Designing a minibinder for a bacterial DNA-binding domain

The target is a bacterial methylated-DNA-[protein]-cysteine S-methyltransferase DNA binding domain-containing protein.

Target sequence: MRARGSTSSGTNSRWHRVYAAVRRIPRGRVATYGQVAELAGLAGMARQVGYALHALPEGSTVPWHRVVNARGFISMRRSAGGCDVEQRLRLEREGVTFNDAGRLSLEQFCWRPDGDHS

Starting binder: FESIEEMFDDLFREFKKLVKKYGIKIDQNDEEVMDEAFLEMLGRVMSEVGGDAEKYFEKMVEVLERLLKEMAQ

A model of the two together, with the target as the first chain:
């Protein structure tokens, strides 16, 4: 809505909007990269969400583990040493379940950020 | 690179070339499939390389190529 001022800060600004959107995902719910993109004002730019999440520093408080792909698979690997199980473990602690193929149910767990003040 | 986003986009362009080079079975006309496959590979590449991405772009391409070559075998 506000005018875009400087191109030199544009990427950083968009990624901060991504992080803000991810922080809104409730515990025990997930959102897809595309949904986060829409919330961040980056509709159609799901890959940019993934870039922002991969760029997070180790130890970040942004709940990156709650972002999954459109098929319901986790795909985040955040640290050297290959702990791809960290995302699954965090989600399981929050009550998310995975089937034998490692897929979670988006129908069951996908966040619906409608604001629900209506 | 002018930004880390531009570096990641450059790596995505390399990913597309390598998918074609090694005959990876991916629907290259489906943008969501390509994006999600790349994001998964990006995570694996960054996990292996670690550190400052700008310093390591050529190594990231080398790791990406090795992973895709192994996937094709």
């Amino acid at each position: 809505m506000r005018a875009r001022g400087s191109t030199s800060s544009g990427t950083n600004s968009r990624w901060h909007r991504v992080y803000a959107a991810v922080r809104r995902i409730p515990r025990g719910r997930v959102a897809t990269y595309g949904q986060v993109a829409e919330l961040a004002g980056l509709a159609g730019m799901a890959r940019q969400v993934g870039y922002a999440l991969h760029a997070l520093p180790e130890g970040s408080t942004v709940p990156w583990h709650r972002v999954v792909n459109a098929r319901g698979f986790i795909s985040m690997r955040r640290s050297a040493g290959g702990c791809d199980v960290e995302q699954r473990l965090r989600l399981e602690r929050e009550g998310v379940t995975f089937n034998d193929a490692g897929r979670l149910s988006l129908e069951q767990f996908c966040w619906r950020p409608d604001g629900d003040h209506s | 690179f002018e930004s880390i986003e531009e570096m990641f986009d450059d790596l995505f362009r390399e990913f597309k070339k390598l998918v074609k080079k090694y005959g990876i079975k991916i629907d290259q006309n489906d943008e969501e499939v390509m994006d999600e496959a790349f994001l998964e590979m990006l995570g694996r590449v960054m996990s292996e390389v670690g550190g400052d991405a700008e310093k390591y772009f050529e190594k990231m391409v080398e790791v990406l190529e090795r992973l895709l070559k192994e996937m094709a075998q």

Every structure here, and every gain, loss or tie, is computed rather than measured.

Round 1 makes F8D and M46A in the starting binder, our first template. Its Phe8 rests against target Trp15 and Tyr51, and its Met46 against target His54. Would these mutations make a poorer binder?

Prediction: Yes, a far poorer one, with no reliable bound structure. A charge probably sits badly against two aromatic rings, though M46A may contribute.

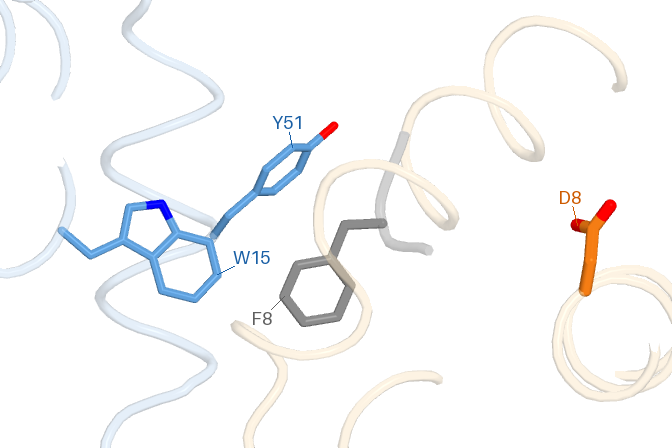
F8D overlaid on the template's pose near target Trp15 and Tyr51, with the old side chain gray, the new orange and target residues blue. Dashes in these pictures mark polar contacts in a single prediction; only those that persist from model to model count as bonds in the text.

Round 2 pairs F8S, at the same aromatic contact, with E32H, where binder Glu32 grazes target Ala70. Is it true that this variant binds more poorly?

Prediction: Yes, much more poorly. Its placement is uncertain, but serine is plausibly too small and polar to cover the target's rings.

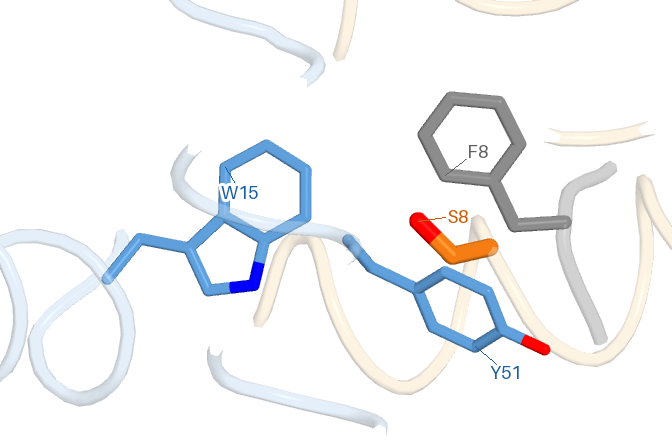
F8S beside target Trp15 and Tyr51.

Round 3 brings I4L, E6D and M46S. Binder Ile4 touches target Trp15, Glu6 has no lasting partner, and Met46 meets target His54. Does binding rise?

Prediction: Yes, it rises, and this becomes the template. Binder Leu4 keeps the Trp15 contact, while Ser46 hydrogen bonds to target His54. Binder Phe8 and Arg44 gain contacts with target His54 and Arg78 respectively, although polar links to target Thr11 and Arg71 disappear. A better fit around the histidine may explain the gain.

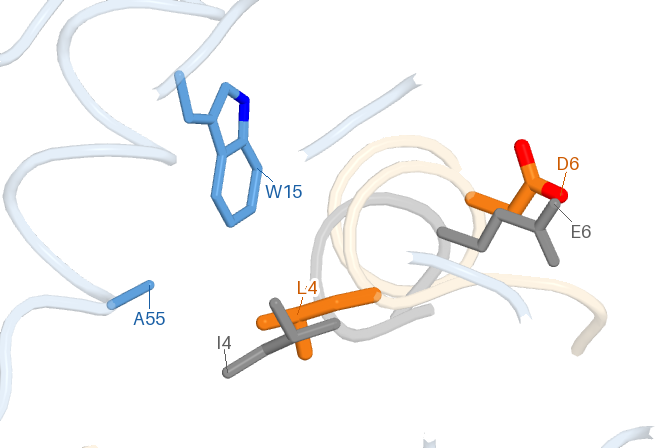
I4L and E6D with target Trp15 and Ala55.

Round 4 tries L39V and L42H. Binder Leu39 nestles among target Tyr33, Arg47, Gly50 and Tyr51, while Leu42 leans on target His54. Is affinity enhanced over the template?

Prediction: No, it is greatly diminished, and no dependable complex emerges. Shortening one leucine and making the other polar may undo the second helix's hydrophobic packing.

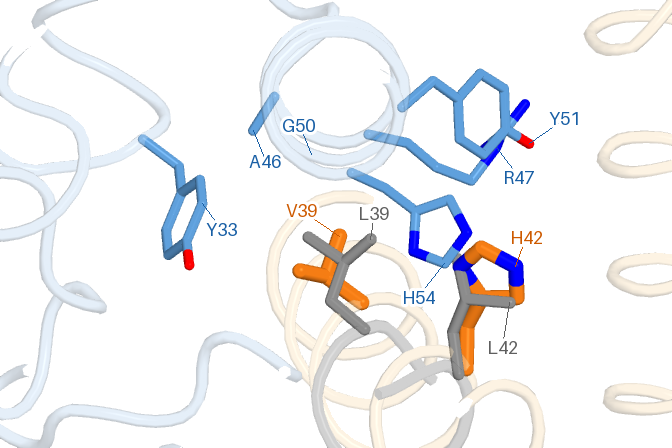
L39V and L42H among target Tyr33, Arg47, Tyr51 and His54.

Round 5 combines E2Y and F8V. Binder Glu2 makes no regular contact, whereas Phe8 now spans target Trp15, Tyr51 and His54. Might this variant bind more poorly?

Prediction: Yes, far poorer binding is expected, with no settled position on the target. Short, beta-branched valine probably cannot reach across this patch.

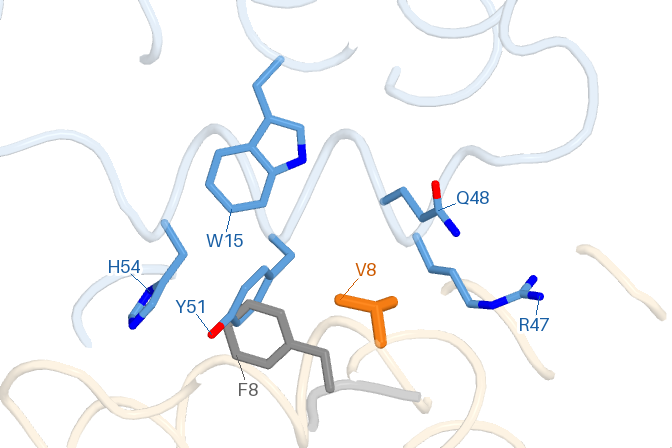
F8V facing target Trp15, Tyr51 and His54.

Round 6 makes E2L, at that same noncontacting position, and D35W, replacing an aspartate that forms a salt bridge with target Arg47. Would the binder lose grip?

Prediction: Yes, its grip would loosen sharply, leaving its placement unclear. Trading a charge pair for a bulky ring is the likelier cause, though it is not tested alone.

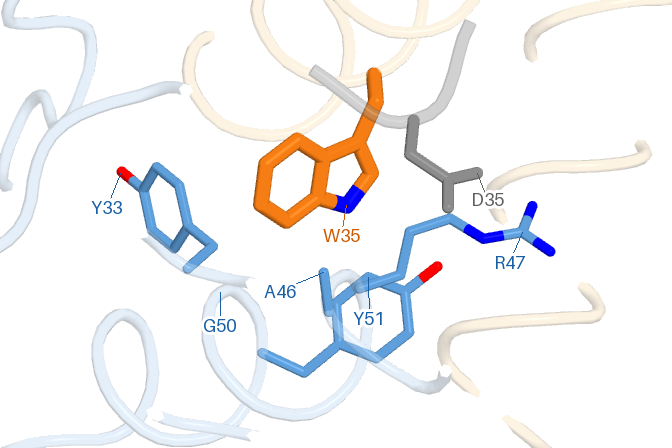
D35W near target Tyr33, Arg47 and Tyr51.

Round 7 introduces F12D, E32Y and L67Y. Binder Phe12 lies against target Arg47, Glu32 brushes target Ala70, and Leu67 is outside the interface. Would this make a poorer binder?

Prediction: Yes, a poorer one. Binder Asp12 forms a salt bridge with target Arg47 and a hydrogen bond with Tyr51, and binder Tyr32 meets target Ala70 and Arg71. But the binder shifts: its Asp9 trades target Arg47 for Arg14, and its Glu5 loses a hydrogen bond to target Gln48. The new contacts seem to displace more useful ones.

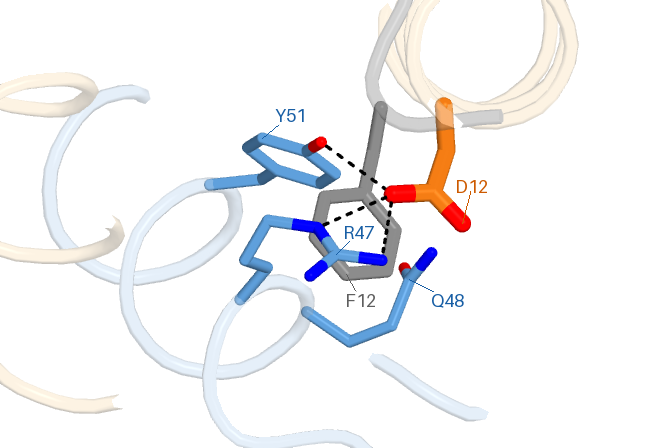
F12D near target Arg47, Gln48 and Tyr51, with the template overlaid on the new pose.

Round 8 tests E5Q, L42Q and R44I. Binder Glu5 pairs with target Arg14 and contacts Gln48 and Tyr51. Binder Leu42 and Arg44 touch target His54 and Arg78 respectively. Is it fair to expect weaker binding?

Prediction: Yes, much weaker, without a trustworthy bound structure. Losing either the charge at position 5 or the hydrophobic surface at 42 could be responsible.

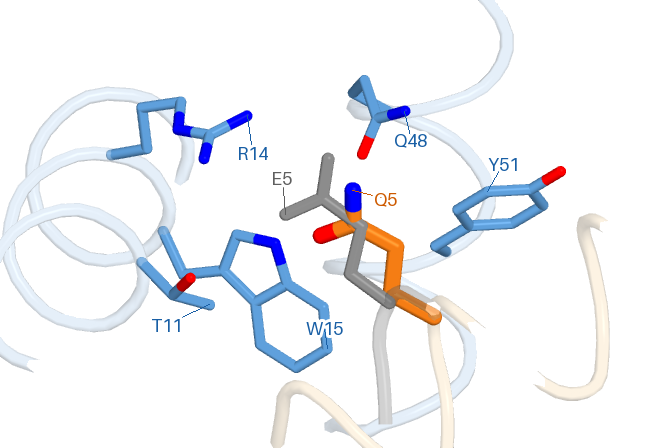
E5Q near target Arg14, Gln48 and Tyr51.

Round 9 applies F12Q, L42K and G43V. Binder Phe12 contacts target Arg47, while Leu42 and, faintly, Gly43 meet target His54. Does binding go up?

Prediction: No, it falls steeply, and the new contacts cannot be read reliably. Two hydrophobic side chains are gone, and lysine may be unwelcome on this arginine-rich surface.

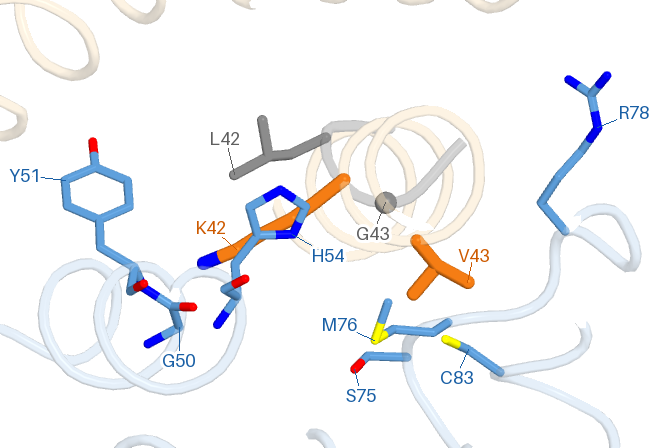
L42K and G43V overlaid on the template's pose near target Tyr51, His54 and Ser75.

Round 10 makes L4K, F8I and L42M. Together, the original binder residues cover target Trp15, Tyr51 and His54. Does the variant show enhanced affinity?

Prediction: No, affinity is severely diminished, with no convincing complex. Isoleucine and methionine are still hydrophobic, so shape may matter, but the charge at position 4 could also explain the loss.

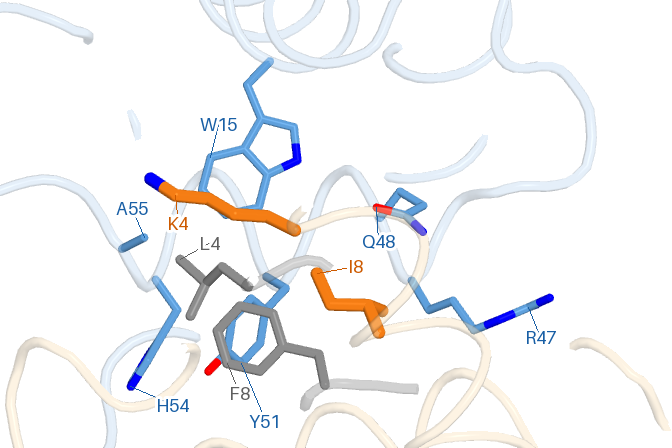
F8I and L4K with target Trp15, Tyr51, His54 and Ala55.

Round 11 combines E31Q, S47A and L67E. Binder Ser47 hydrogen bonds to the backbone of target Ala80, while the binder's Glu31 and Leu67 have no consistent target partners. Might binding be poorer?

Prediction: No, it should be better, and all three mutations enter the template. Binder Gln31 hydrogen bonds to the backbone of target Gly44, Ala47 skims target Arg78, and Glu5 picks up target Trp15. Some contacts fade, including binder Ser46's bond to target His54. Glutamine can donate a hydrogen bond where glutamate cannot, and alanine favors helices, so either might help.

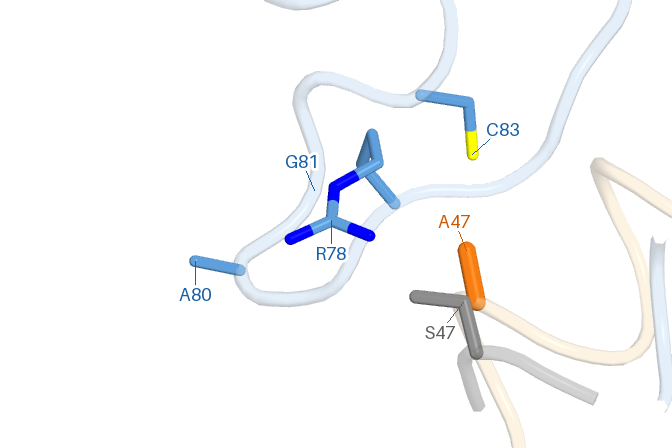
S47A near target Arg78, Ala80, Gly81 and Cys83.

Round 12 tries D9F and E36Y. Binder Asp9 makes a salt bridge with target Arg47 and a hydrogen bond with Tyr51. Binder Glu36 touches target Asn69 and bonds to the Ala70 backbone. Would the grip loosen?

Prediction: Yes, drastically. Binder Phe9 settles against target Gln48 and Tyr51, and binder Tyr36 against target Ala70, but those polar bonds vanish, as does binder Glu5's bond to target Gln48. Aromatic packing appears a poor substitute for these acids.

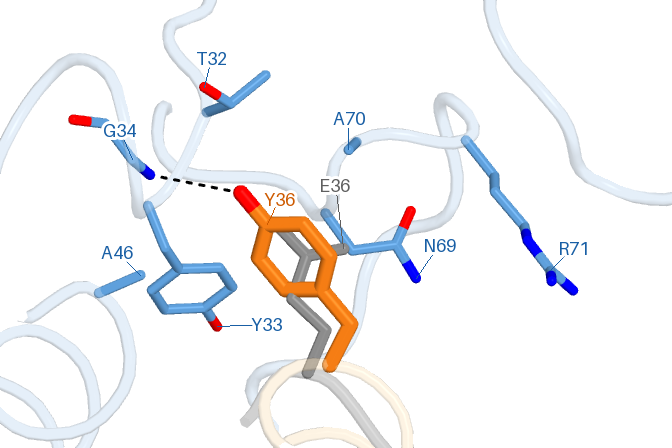
E36Y near target Tyr33, Asn69, Ala70 and Arg71.

Round 13 pairs F8W with F12Q. In this template, Phe8 contacts target Tyr51 and His54, and Phe12 contacts target Arg47. Suppose both change: is the binder poorer?

Prediction: Yes, far poorer, with no clear binding arrangement. Tryptophan may be too large, although F12Q, also present in round 9, could account for the drop.

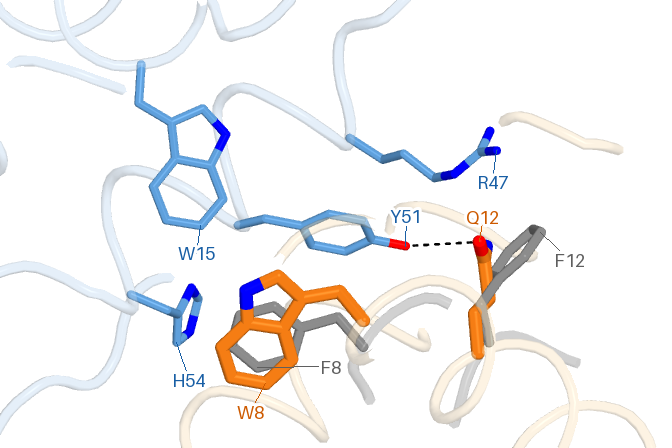
F8W and F12Q with target Trp15, Arg47, Tyr51 and His54.

Round 14 introduces F1P and L39I. Binder Phe1 has no persistent contact, and Leu39 sits against target Tyr33, Arg47 and Gly50. Is it true that this pair weakens binding?

Prediction: No, the variant binds more strongly and becomes the template. Binder Ile39 keeps the same partners and Pro1 gains none, so the contacts do not explain the improvement.

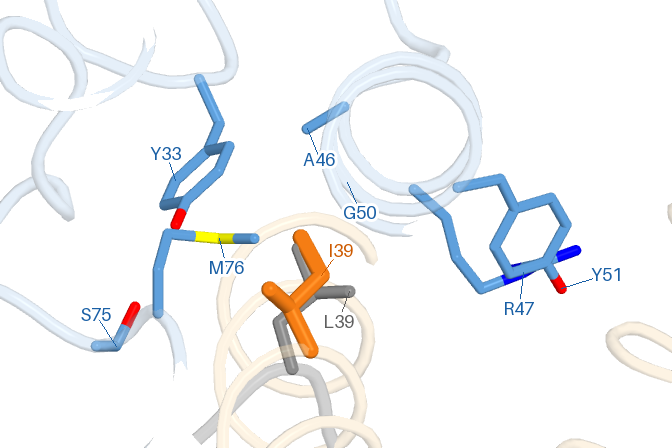
L39I among target Tyr33, Arg47, Gly50 and Tyr51.

Round 15 tests F12Y, R44I and G51E. Of these binder positions, only Phe12 currently holds a contact, with target Arg47. Does binding increase?

Prediction: No, it stays about level, and the template is kept. Binder Tyr12 still lies against that arginine, suggesting either ring serves. Binder Ile44 grazes target Arg77 and Asp35 gains target Ala46, while binder Gln31 loses its hydrogen bond.

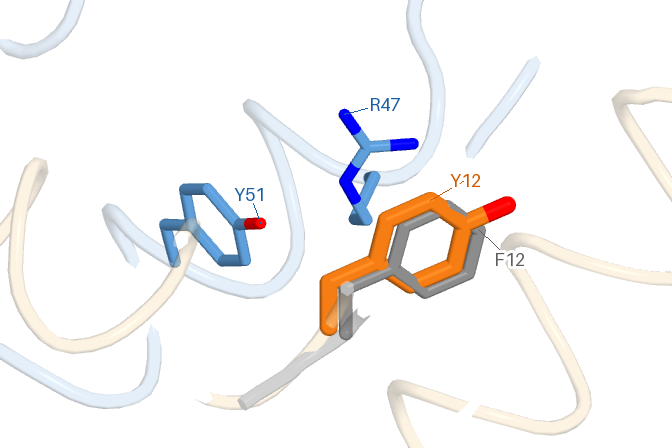
F12Y beside target Arg47 and Tyr51.

Round 16 combines F12Y with G43N and Y56Q. Binder Phe12 rests on target Arg47, Gly43 just reaches target Arg77, and Tyr56 lies outside the interface. Is affinity enhanced?

Prediction: No, it is comparable, so the template stands. Binder Tyr12 preserves the arginine contact, and Asn43 lightly meets target His54 and Ser75. Binder Asp35 gains a hydrogen bond to the backbone of target Ala46, perhaps offsetting the one binder Gln31 loses.

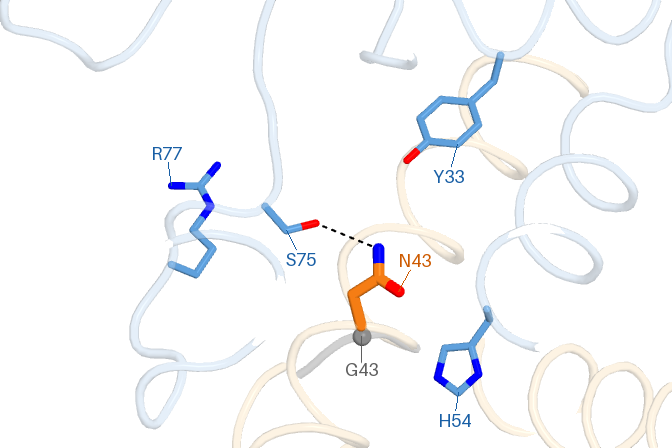
G43N near target Tyr33, His54, Ser75 and Arg77.

Round 17 makes F8L and E54K. Binder Phe8 touches target Trp15, Tyr51 and His54, while binder Glu54 sits in a loop without a target partner. Might this variant bind more poorly?

Prediction: No, binding should be similar, and the template is unchanged. Binder Leu8 presses against target Tyr51 and hydrogen bonds to it through its own backbone. Leucine apparently has enough reach and a suitable shape, so a ring seems optional here.

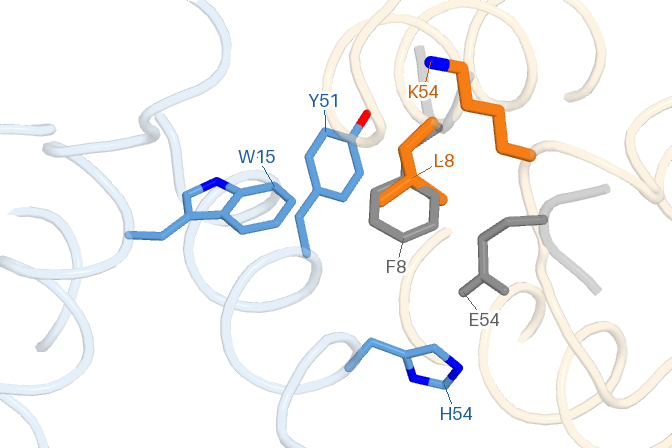
F8L and E54K with target Trp15, Tyr51 and His54.

The best design is the round 14 template, predicted to bind far better than the start. It carries F1P, I4L, E6D, E31Q, L39I, M46S, S47A and L67E.

Final sequence: PESLEDMFDDLFREFKKLVKKYGIKIDQNDQEVMDEAFIEMLGRVSAEVGGDAEKYFEKMVEVLERELKEMAQ

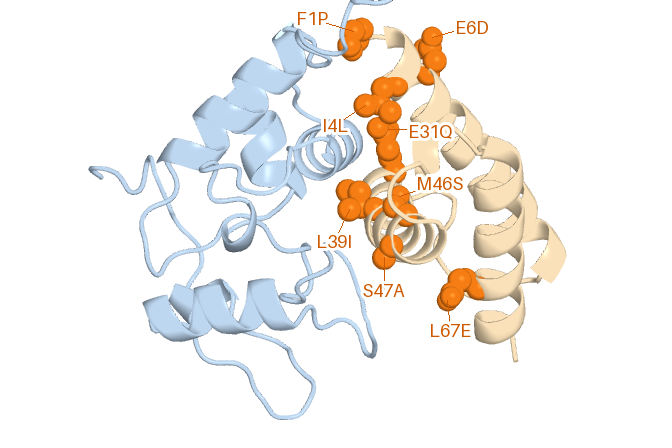
The final complex, with the target pale blue, the binder pale orange and side chains that differ from the start as orange spheres.

The predictions favor hydrophobic cover for target Trp15, Tyr51 and His54, supplied by binder Leu4, Phe8 or Leu8, Phe38 and Leu42. Around target Arg47, they favor acids at binder positions 9 and 35, phenylalanine or tyrosine at 12, and isoleucine or leucine at 39. Polar contacts complete the modelled interface: binder Glu5 with target Arg14 and Gln48, binder Gln31 and Glu36 with the backbones of target Gly44 and Ala70, and binder Ser46 with target His54.

The predictions disfavor variants with polar, beta-branched or oversized residues at binder position 8, aspartate or glutamine at 12, replacements for Leu42, or rings in place of the acids at 9, 35 and 36. Because mutations always arrive in groups, each of these preferences remains an inference.